Fitting a nanobody to an iron-sulfur cluster assembly accessory protein

A site that is partly greasy and partly polar poses two problems at once: a binder must cover the hydrophobic surface, and it must compensate any polar groups that it strips of water. The target here, an iron-sulfur cluster assembly accessory protein from Hyphomicrobiales, presented such a site. Methionine, phenylalanine and isoleucine side chains from a helix and nearby strands lay beside a loop containing aspartate, proline, serine and threonine. The binder was a nanobody of 117 residues.

Target sequence: MNFTLTPAATKFIRMMIRADGDASSGFRLAVSPGGCSGLAADISVRKEPAAGEAVVERNGVKLFLPAESRILLDGVTIDFADTPSQTGLVFKDPKQVSCSSH

Starting nanobody: EVQLVESGGGLVQPGRSLTLSCAASGFSVSFATVGWYRQAPGKQRELVAAIGIFTTYYADSVKGRFTISRDNAKNSIYLQMNSLRPEDTALYYCAAIDVLNSEEKYWGQGTQVTVSS

Structure prediction before any mutation:
């Protein structure tokens, strides 16, 4: 799987792990389809990955990724929004417009 | 259980100051976007100010007069309102979006601010 964390997203994830976890903790990122408008996420800090979750390190933070999340995040940039209308992780997926099914 | 409790409203003369407080429980203000909204009689509720994880927002009508702040130790959010005008008269609500449950927006009960001579 090939995804990018922006500096803003990395900073947020690191702060969450430090606040809610310990040295062994990781950031669980469960991503699901959010229709044509994008991806949806359920996030938490966990001491250990659940069965079937991969442990992936990016920019010095540990992520716990369920199997569907690893598929959906391929080619995605994970950013962080901090505005009155949008708060949380933002998933930027540039490949959606090219749609494969002719 | 999530709760937001506003306080600090009242009747004040134009040009004076008030501080509104919003005490949160059931989530951490450190990892939320918290905002102040206001609704005058017969008008729609409008955003006044918001403080997120890394950013701060103010409506144009209050810039330079109002300051939002966060106290993580008290799990509270404040709105310092200076140079109050009759147009600022409204019911002021605290609202929050917790990044851990970002589909939910929580609201307080509101506190009345009345600016009149």
């Amino acid at each position: 799987m090939n995804f990018t964390l922006t500096p803003a997203a990395t900073k947020f994830i690191r702060m969450m792990i430090r606040a809610d976890g310990d040295a062994s903790s990781g950031f669980r990122l469960a991503v699901s389809p959010g229709g044509c408008s994008g991806l949806a996420a359920d996030i938490s800090v966990r001491k250990e990955p659940a069965a079937g979750e991969a442990v992936v390190e990016r920019n010095g933070v540990k992520l716990f990724l369920p199997a569907e999340s690893r598929i959906l995040l391929d080619g995605v940039t994970i950013d962080f929004a901090d505005t009155p209308s949008q708060t949380g992780l933002v998933f930027k997926d540039p490949k959606q417009v090219s749609c494969s099914s002719h | 259980e999530v709760q937001l409790v506003e306080s600090g409203g009242g009747l004040v003369q134009p040009g004076r100051s008030l501080t509104l407080s919003c005490a949160a429980s059931g989530f951490s203000v450190s990892f939320a976007t918290v905002g102040w909204y206001r609704q005058a009689p017969g008008k729609q509720r409008e955003l006044v100010a918001a403080i997120g994880i890394f950013t701060t927002y103010y409506a144009d009508s209050v810039k330079g007069r109002f300051t939002i702040s966060r106290d993580n130790a008290k799990n509270s959010i404040y709105l310092q309102m200076n140079s109050l005008r009759p147009e600022d008269t409204a019911l002021y609500y605290c609202a929050a979006i917790d990044v851990l449950n970002s589909e939910e927006k929580y609201w307080g009960q509101g506190t009345q601010v009345t600016v009149s001579s």

All structures and all effects of mutation were predicted by computer, not measured. Residues are numbered sequentially along each chain, without an antibody numbering scheme. Each design was made from, and compared with, the parent sequence, meaning the best one found up to that point.

In the starting model, the nanobody used all three of its variable loops. CDR1 touched the target's helix and loop, CDR2 lay against the helix, F80 and D82, and CDR3 reached target F12, I43 and T87.

1. The mutation evaluated was F54L, in CDR2, and the result was a looser predicted binder than the parent sequence. F54 had rested against target K11, F12, M15 and F80, with a backbone hydrogen bond to D82. The leucine variant could not be placed with confidence, so its contacts were unknown. Leucine is hydrophobic but lacks a broad, flat ring, and probably filled this space less well. F54 was retained.

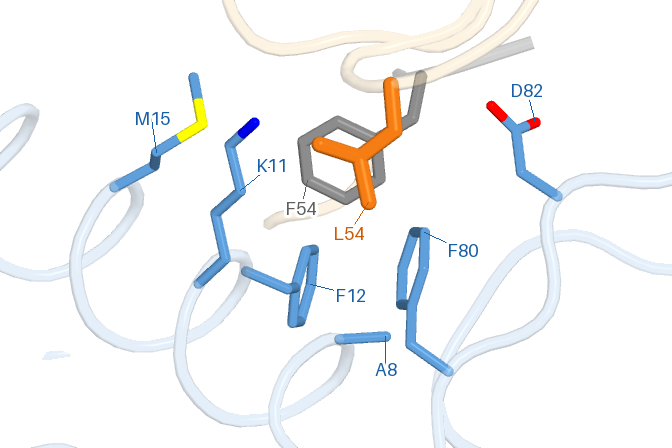
F54L beside target K11, F12, M15, F80 and D82, with the old side chain gray, the new one orange and target residues blue. Throughout, dashed lines are the polar contacts of just the one model drawn; some don't hold up in repeat predictions, and the text doesn't count them.

2. Predicted affinity for S30E, in CDR1, was severely compromised. S30 had made no steady contact with the target, and the variant had no reliable binding geometry. Glutamate added length and negative charge, but the contacts did not explain the loss. Serine stayed.

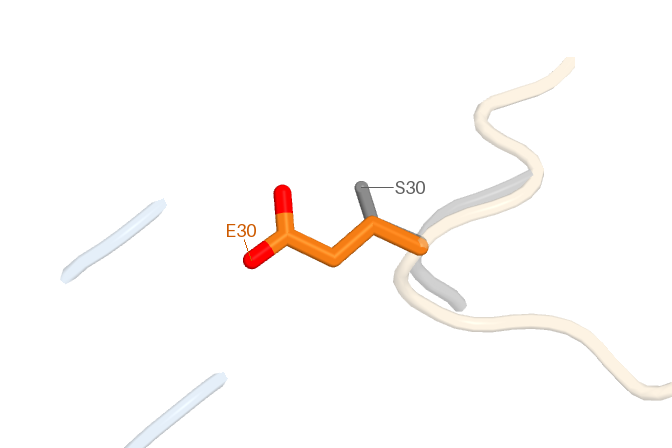
S30E laid onto the parent's pose, with no target residue close enough to be drawn.

3. In the V99L variant, the modelled association with the target was weaker than in the parent sequence. V99, in CDR3, had touched target F12 and T87, whereas leucine yielded no dependable complex. Leucine is longer and branches farther from the backbone, so the compact shape of valine may have mattered. The mutation was dropped.

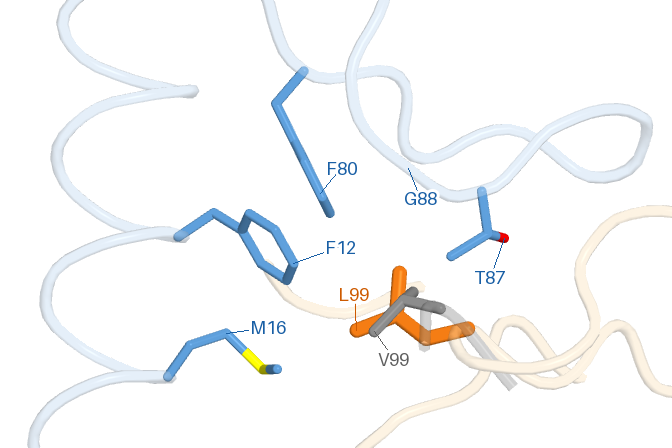
V99L with target F12, M16, F80, T87 and G88.

4. Against the target, the A50I variant was predicted to perform far worse than the parent sequence. The methyl group of A50, in CDR2, had met target P84. The variant's placement was uncertain, but a bulky isoleucine could plausibly have crowded that rigid proline ring. Alanine was kept.

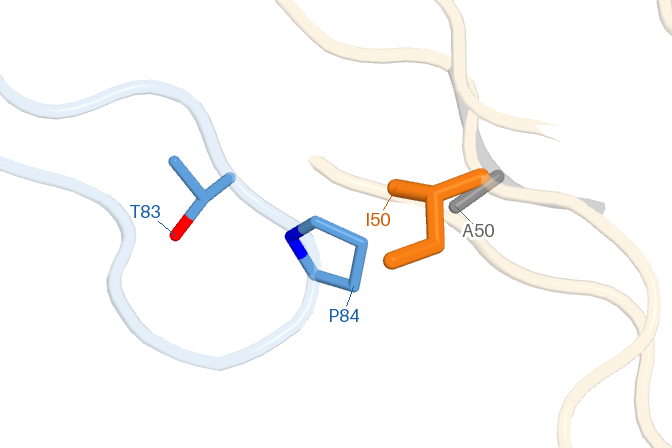
A50I laid onto the parent's pose, with target T83 and P84.

5. The CDR2 mutation G52R gave a far looser predicted binder than the parent sequence. G52 had only grazed target D82. Arginine might in principle pair with that aspartate, but no trustworthy arrangement emerged. There may have been too little room, or the loop may have needed the backbone freedom of glycine, which was retained.

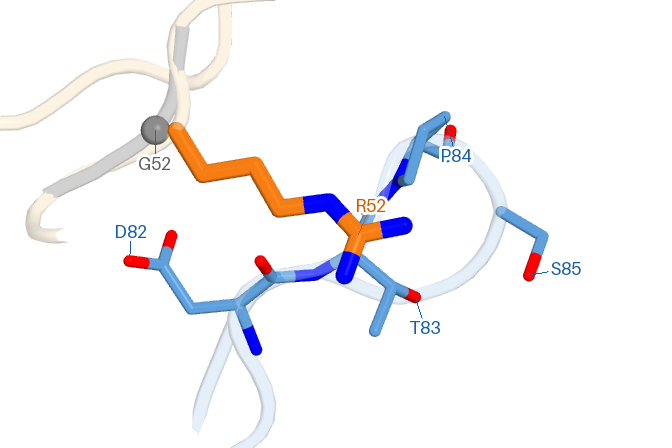
G52R laid onto the parent's pose, with target D82, T83, P84 and S85.

6. For A50V, computed affinity fell sharply. Alanine's contact with target P84 gave way to a complex too uncertain to interpret. Valine is smaller than isoleucine, yet both branch at the beta carbon and both were rejected, suggesting that this position had little room beyond a methyl group.

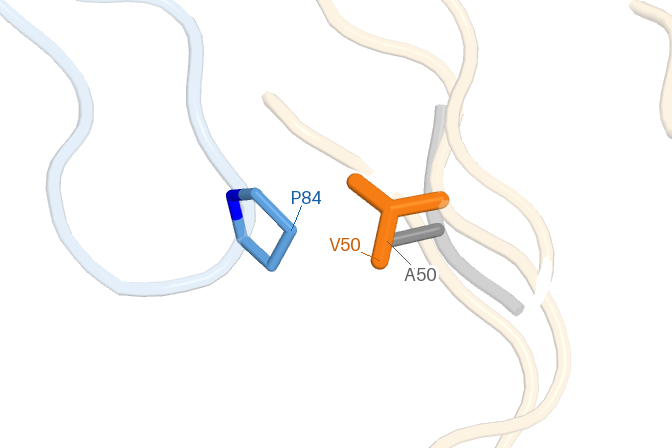
A50V with target P84.

7. With F54Y, binding was expected to be much weaker than in the parent sequence. Tyrosine preserved the ring that had sat among target K11, F12, M15 and F80, but the variant found no convincing position. Its hydroxyl may have crowded the helix or been buried without a hydrogen-bond partner. The parent sequence stood.

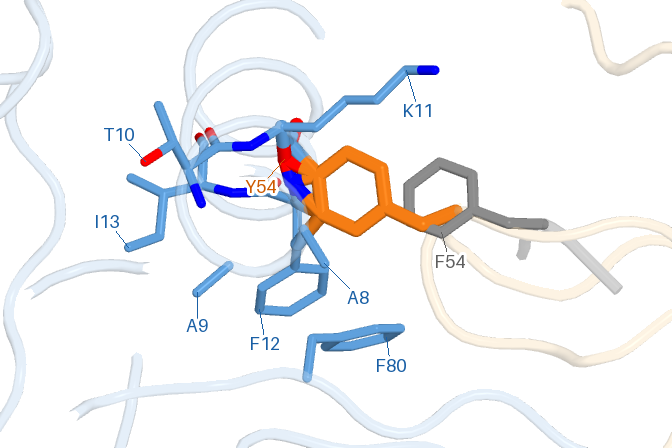
F54Y with target residues A8 through I13 and F80.

8. The F54M variant performed far worse than the parent sequence in the prediction. A flexible methionine replaced the ring between the target's helix and F80, and no new contacts could be reliably assigned. Taken with leucine and tyrosine, this suggested that the site favored the particular size and flatness of an unsubstituted ring. F54 again remained.

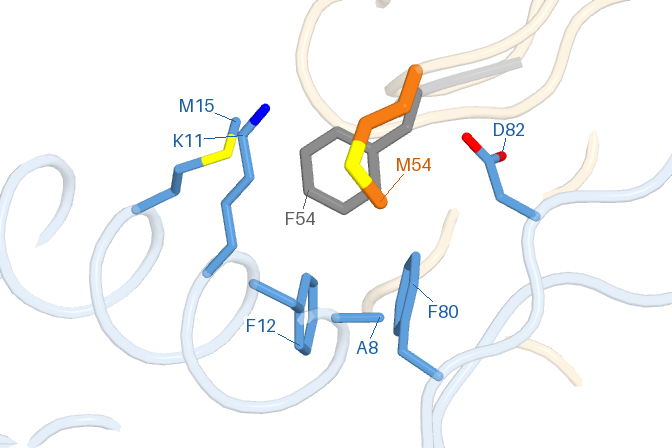
F54M with target K11, F12, M15, F80 and D82.

9. The mutation evaluated was E103N, in CDR3, and the nanobody was predicted to bind about as tightly as the parent sequence. Neither glutamate nor asparagine held a lasting contact with the target, so the charge appeared to matter little. The mutation was not carried forward.

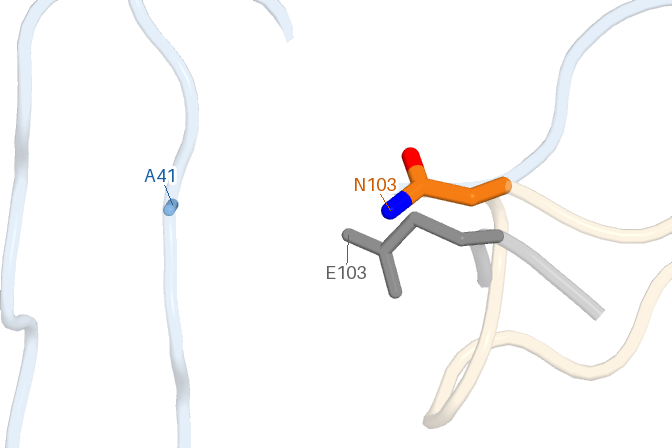
E103N with target A41.

10. Predicted affinity for I53V, in CDR2, was improved. Isoleucine had lain against target F80 and formed a backbone hydrogen bond to D82. Valine kept both interactions and also touched target M15, while binder F31 gained contact with target F12. Removing one methylene group may have let the nanobody settle closer to the helix. This design became the parent sequence.

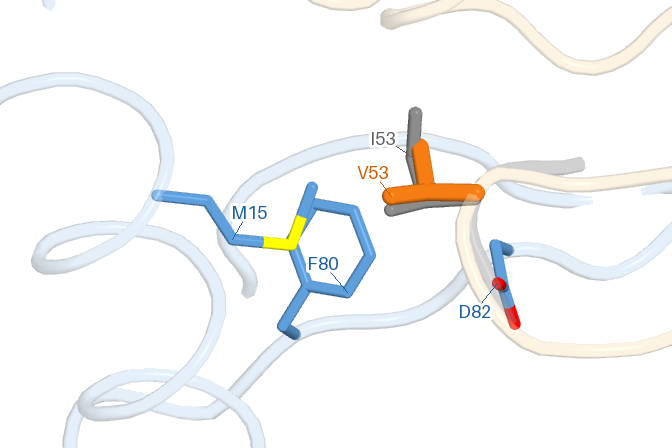
I53V with target M15, F80 and D82.

11. In the S102P variant, modelled binding was stronger than in the parent sequence. Serine and proline alike only brushed target T87, so the contacts did not account for the gain. Proline restricts backbone rotation and may have steadied CDR3 in a useful conformation. S102P was carried forward with I53V.

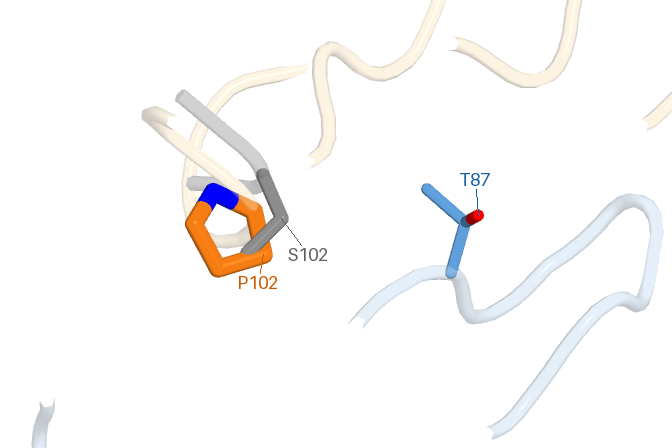
S102P with target T87.

12. Against the target, V53E was computed to fare far worse than the parent sequence. Valine had covered target M15 and F80, with its backbone bonded to D82, while the glutamate variant had no well-defined pose. A carboxylate would probably be costly to bury on that nonpolar patch and could also repel D82. Valine stayed.

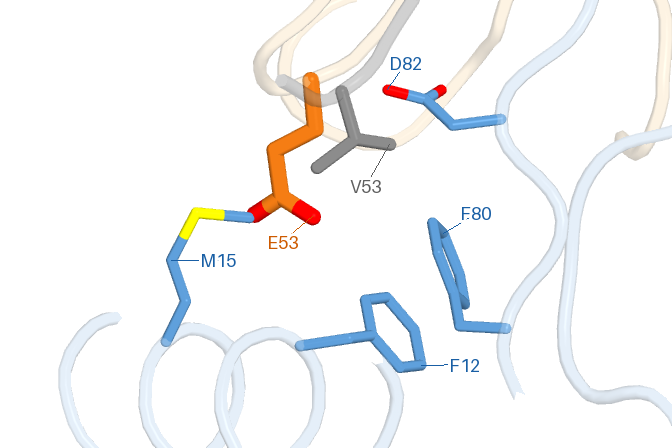
V53E laid onto the parent's pose, with target F12, M15, F80 and D82.

13. The CDR3 mutation I97Y produced a much looser predicted binder than the parent sequence. In the parent, I97 had leaned on target S85 and T87. The variant could not be positioned reliably, perhaps because the long, rigid tyrosine did not fit against this loop. It was discarded.

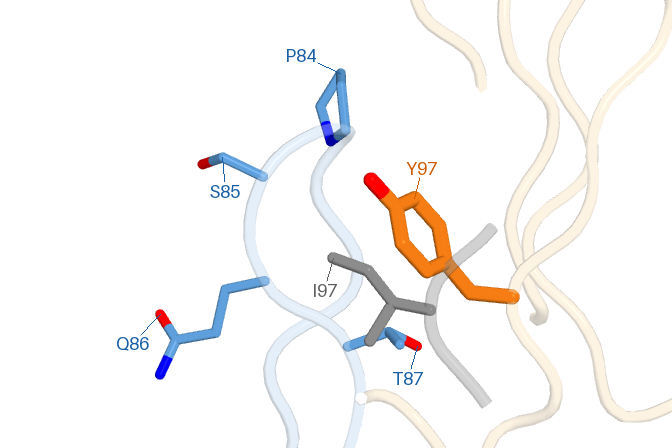
I97Y with target P84, S85, Q86 and T87.

14. For T33N, in CDR1, computed affinity rose. Threonine had touched and hydrogen-bonded to target T87. Asparagine bonded instead to the backbone of target T83 and lay against T83, P84 and T87. Elsewhere, binder K105 gained a hydrogen bond to the backbone of target P84, while binder Y57 lost contact with that proline. The longer side chain, with an amide that can donate and accept hydrogen bonds, apparently engaged the loop more fully. T33N joined the parent sequence.

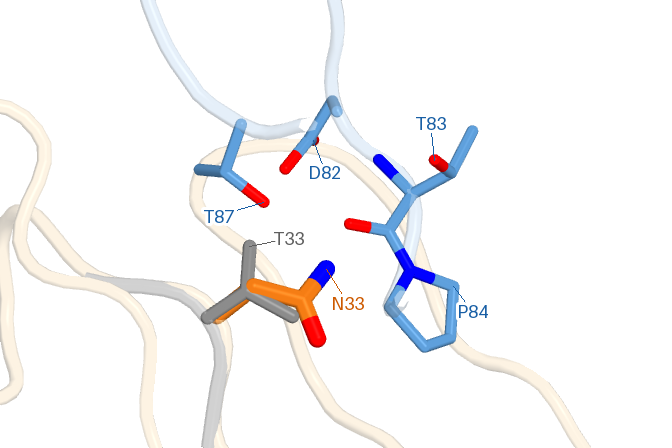
T33N with target D82, T83, P84 and T87.

15. In the L100F variant, the predicted hold on the target was stronger than in the parent sequence. L100, in CDR3, had contacted target I43, and phenylalanine reached M16 as well. Binder F31 lost its contact with target F12, and binder N33 lost its hydrogen bond to the T83 backbone. The wider hydrophobic coverage, spanning strand and helix, seemed to outweigh these losses. L100F was adopted.

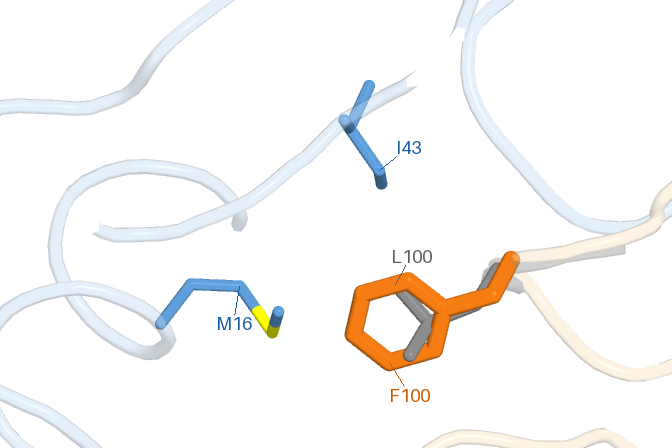
L100F with target M16 and I43.

16. Tried in this newer background, E103N was predicted to perform on par with the parent sequence. Once again, neither side chain engaged the target consistently, supporting the view that the position lay outside the working interface. E103 was left in place.

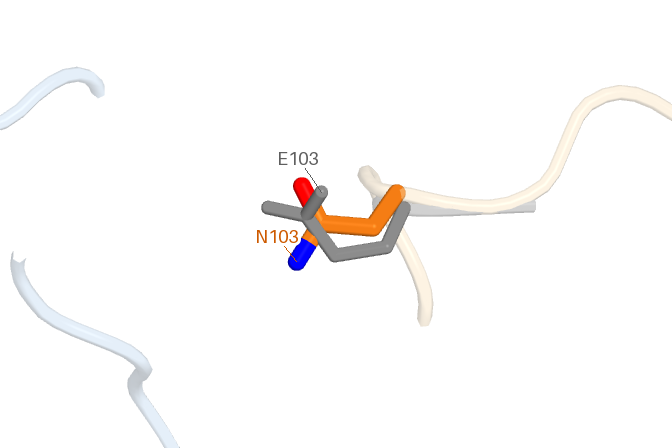
E103N, with no target residue near enough to be drawn.

17. The mutation F100Y gave about as tight a predicted binder as the parent sequence. Tyrosine kept the contacts with target M16 and I43 and added a hydrogen bond to D20. Binder N33 regained its bond to the target T83 backbone and binder A50 touched target P84, but binder V99 lost contact with target G88. The new hydrogen bonds may only have repaid the cost of removing polar groups from water. F100 was retained.

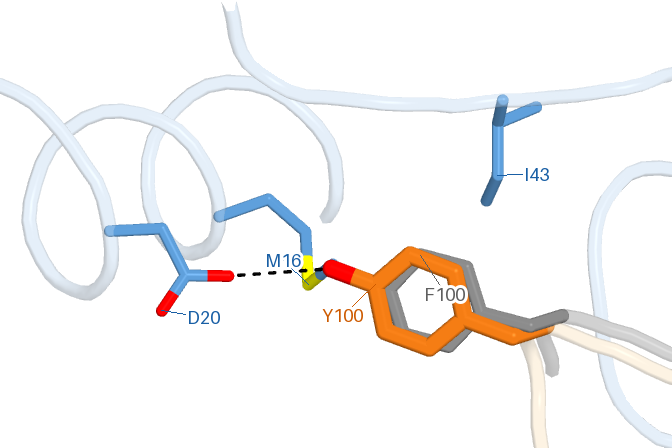
F100Y with target M16, D20 and I43.

The best sequence overall was design 15, which combined T33N, I53V, L100F and S102P. It was predicted to bind far better than the starting nanobody, and its interface was modelled with confidence.

Final nanobody: EVQLVESGGGLVQPGRSLTLSCAASGFSVSFANVGWYRQAPGKQRELVAAIGVFTTYYADSVKGRFTISRDNAKNSIYLQMNSLRPEDTALYYCAAIDVFNPEEKYWGQGTQVTVSS

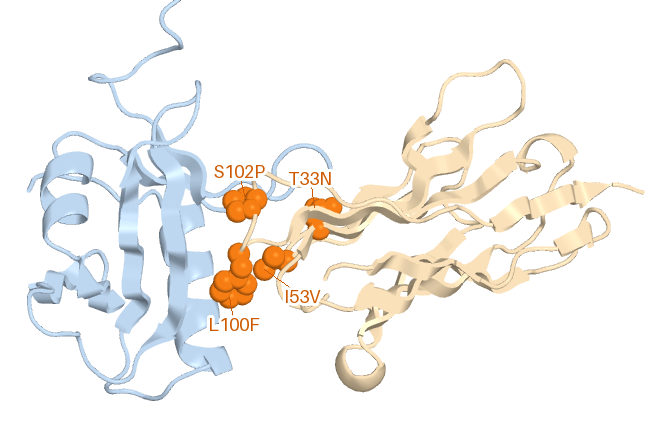
The whole final complex, with the target pale blue, the binder pale orange and the side chains that differ from the start shown as orange spheres.

On the hydrophobic side of the site, the predictions favored closely fitted nonpolar side chains. Binder position 54 did best with phenylalanine, set against target K11, F12, M15 and F80. Position 100 favored an aromatic ring across target M16 and I43, with or without a hydroxyl. Compact valines suited positions 53 and 99, both touching target F80 in the final model, while binder F31, which was never varied, covered M15 and M16.

Along the target's loop, the predictions favored hydrogen bonding with little added bulk. In the final model, the backbones of binder residues 53 to 55 bonded to target D82, as did binder N33 and the T55 side chain. Binder L47 and K105 met target P84, and binder I97 lay against S85 and T87. Proline was preferred to serine at binder position 102 despite minimal contact.

The changes to avoid, by these predictions, were larger side chains at binder positions 50, 52, 97 and 99, glutamate at 30 or 53, and even conservative replacements of F54.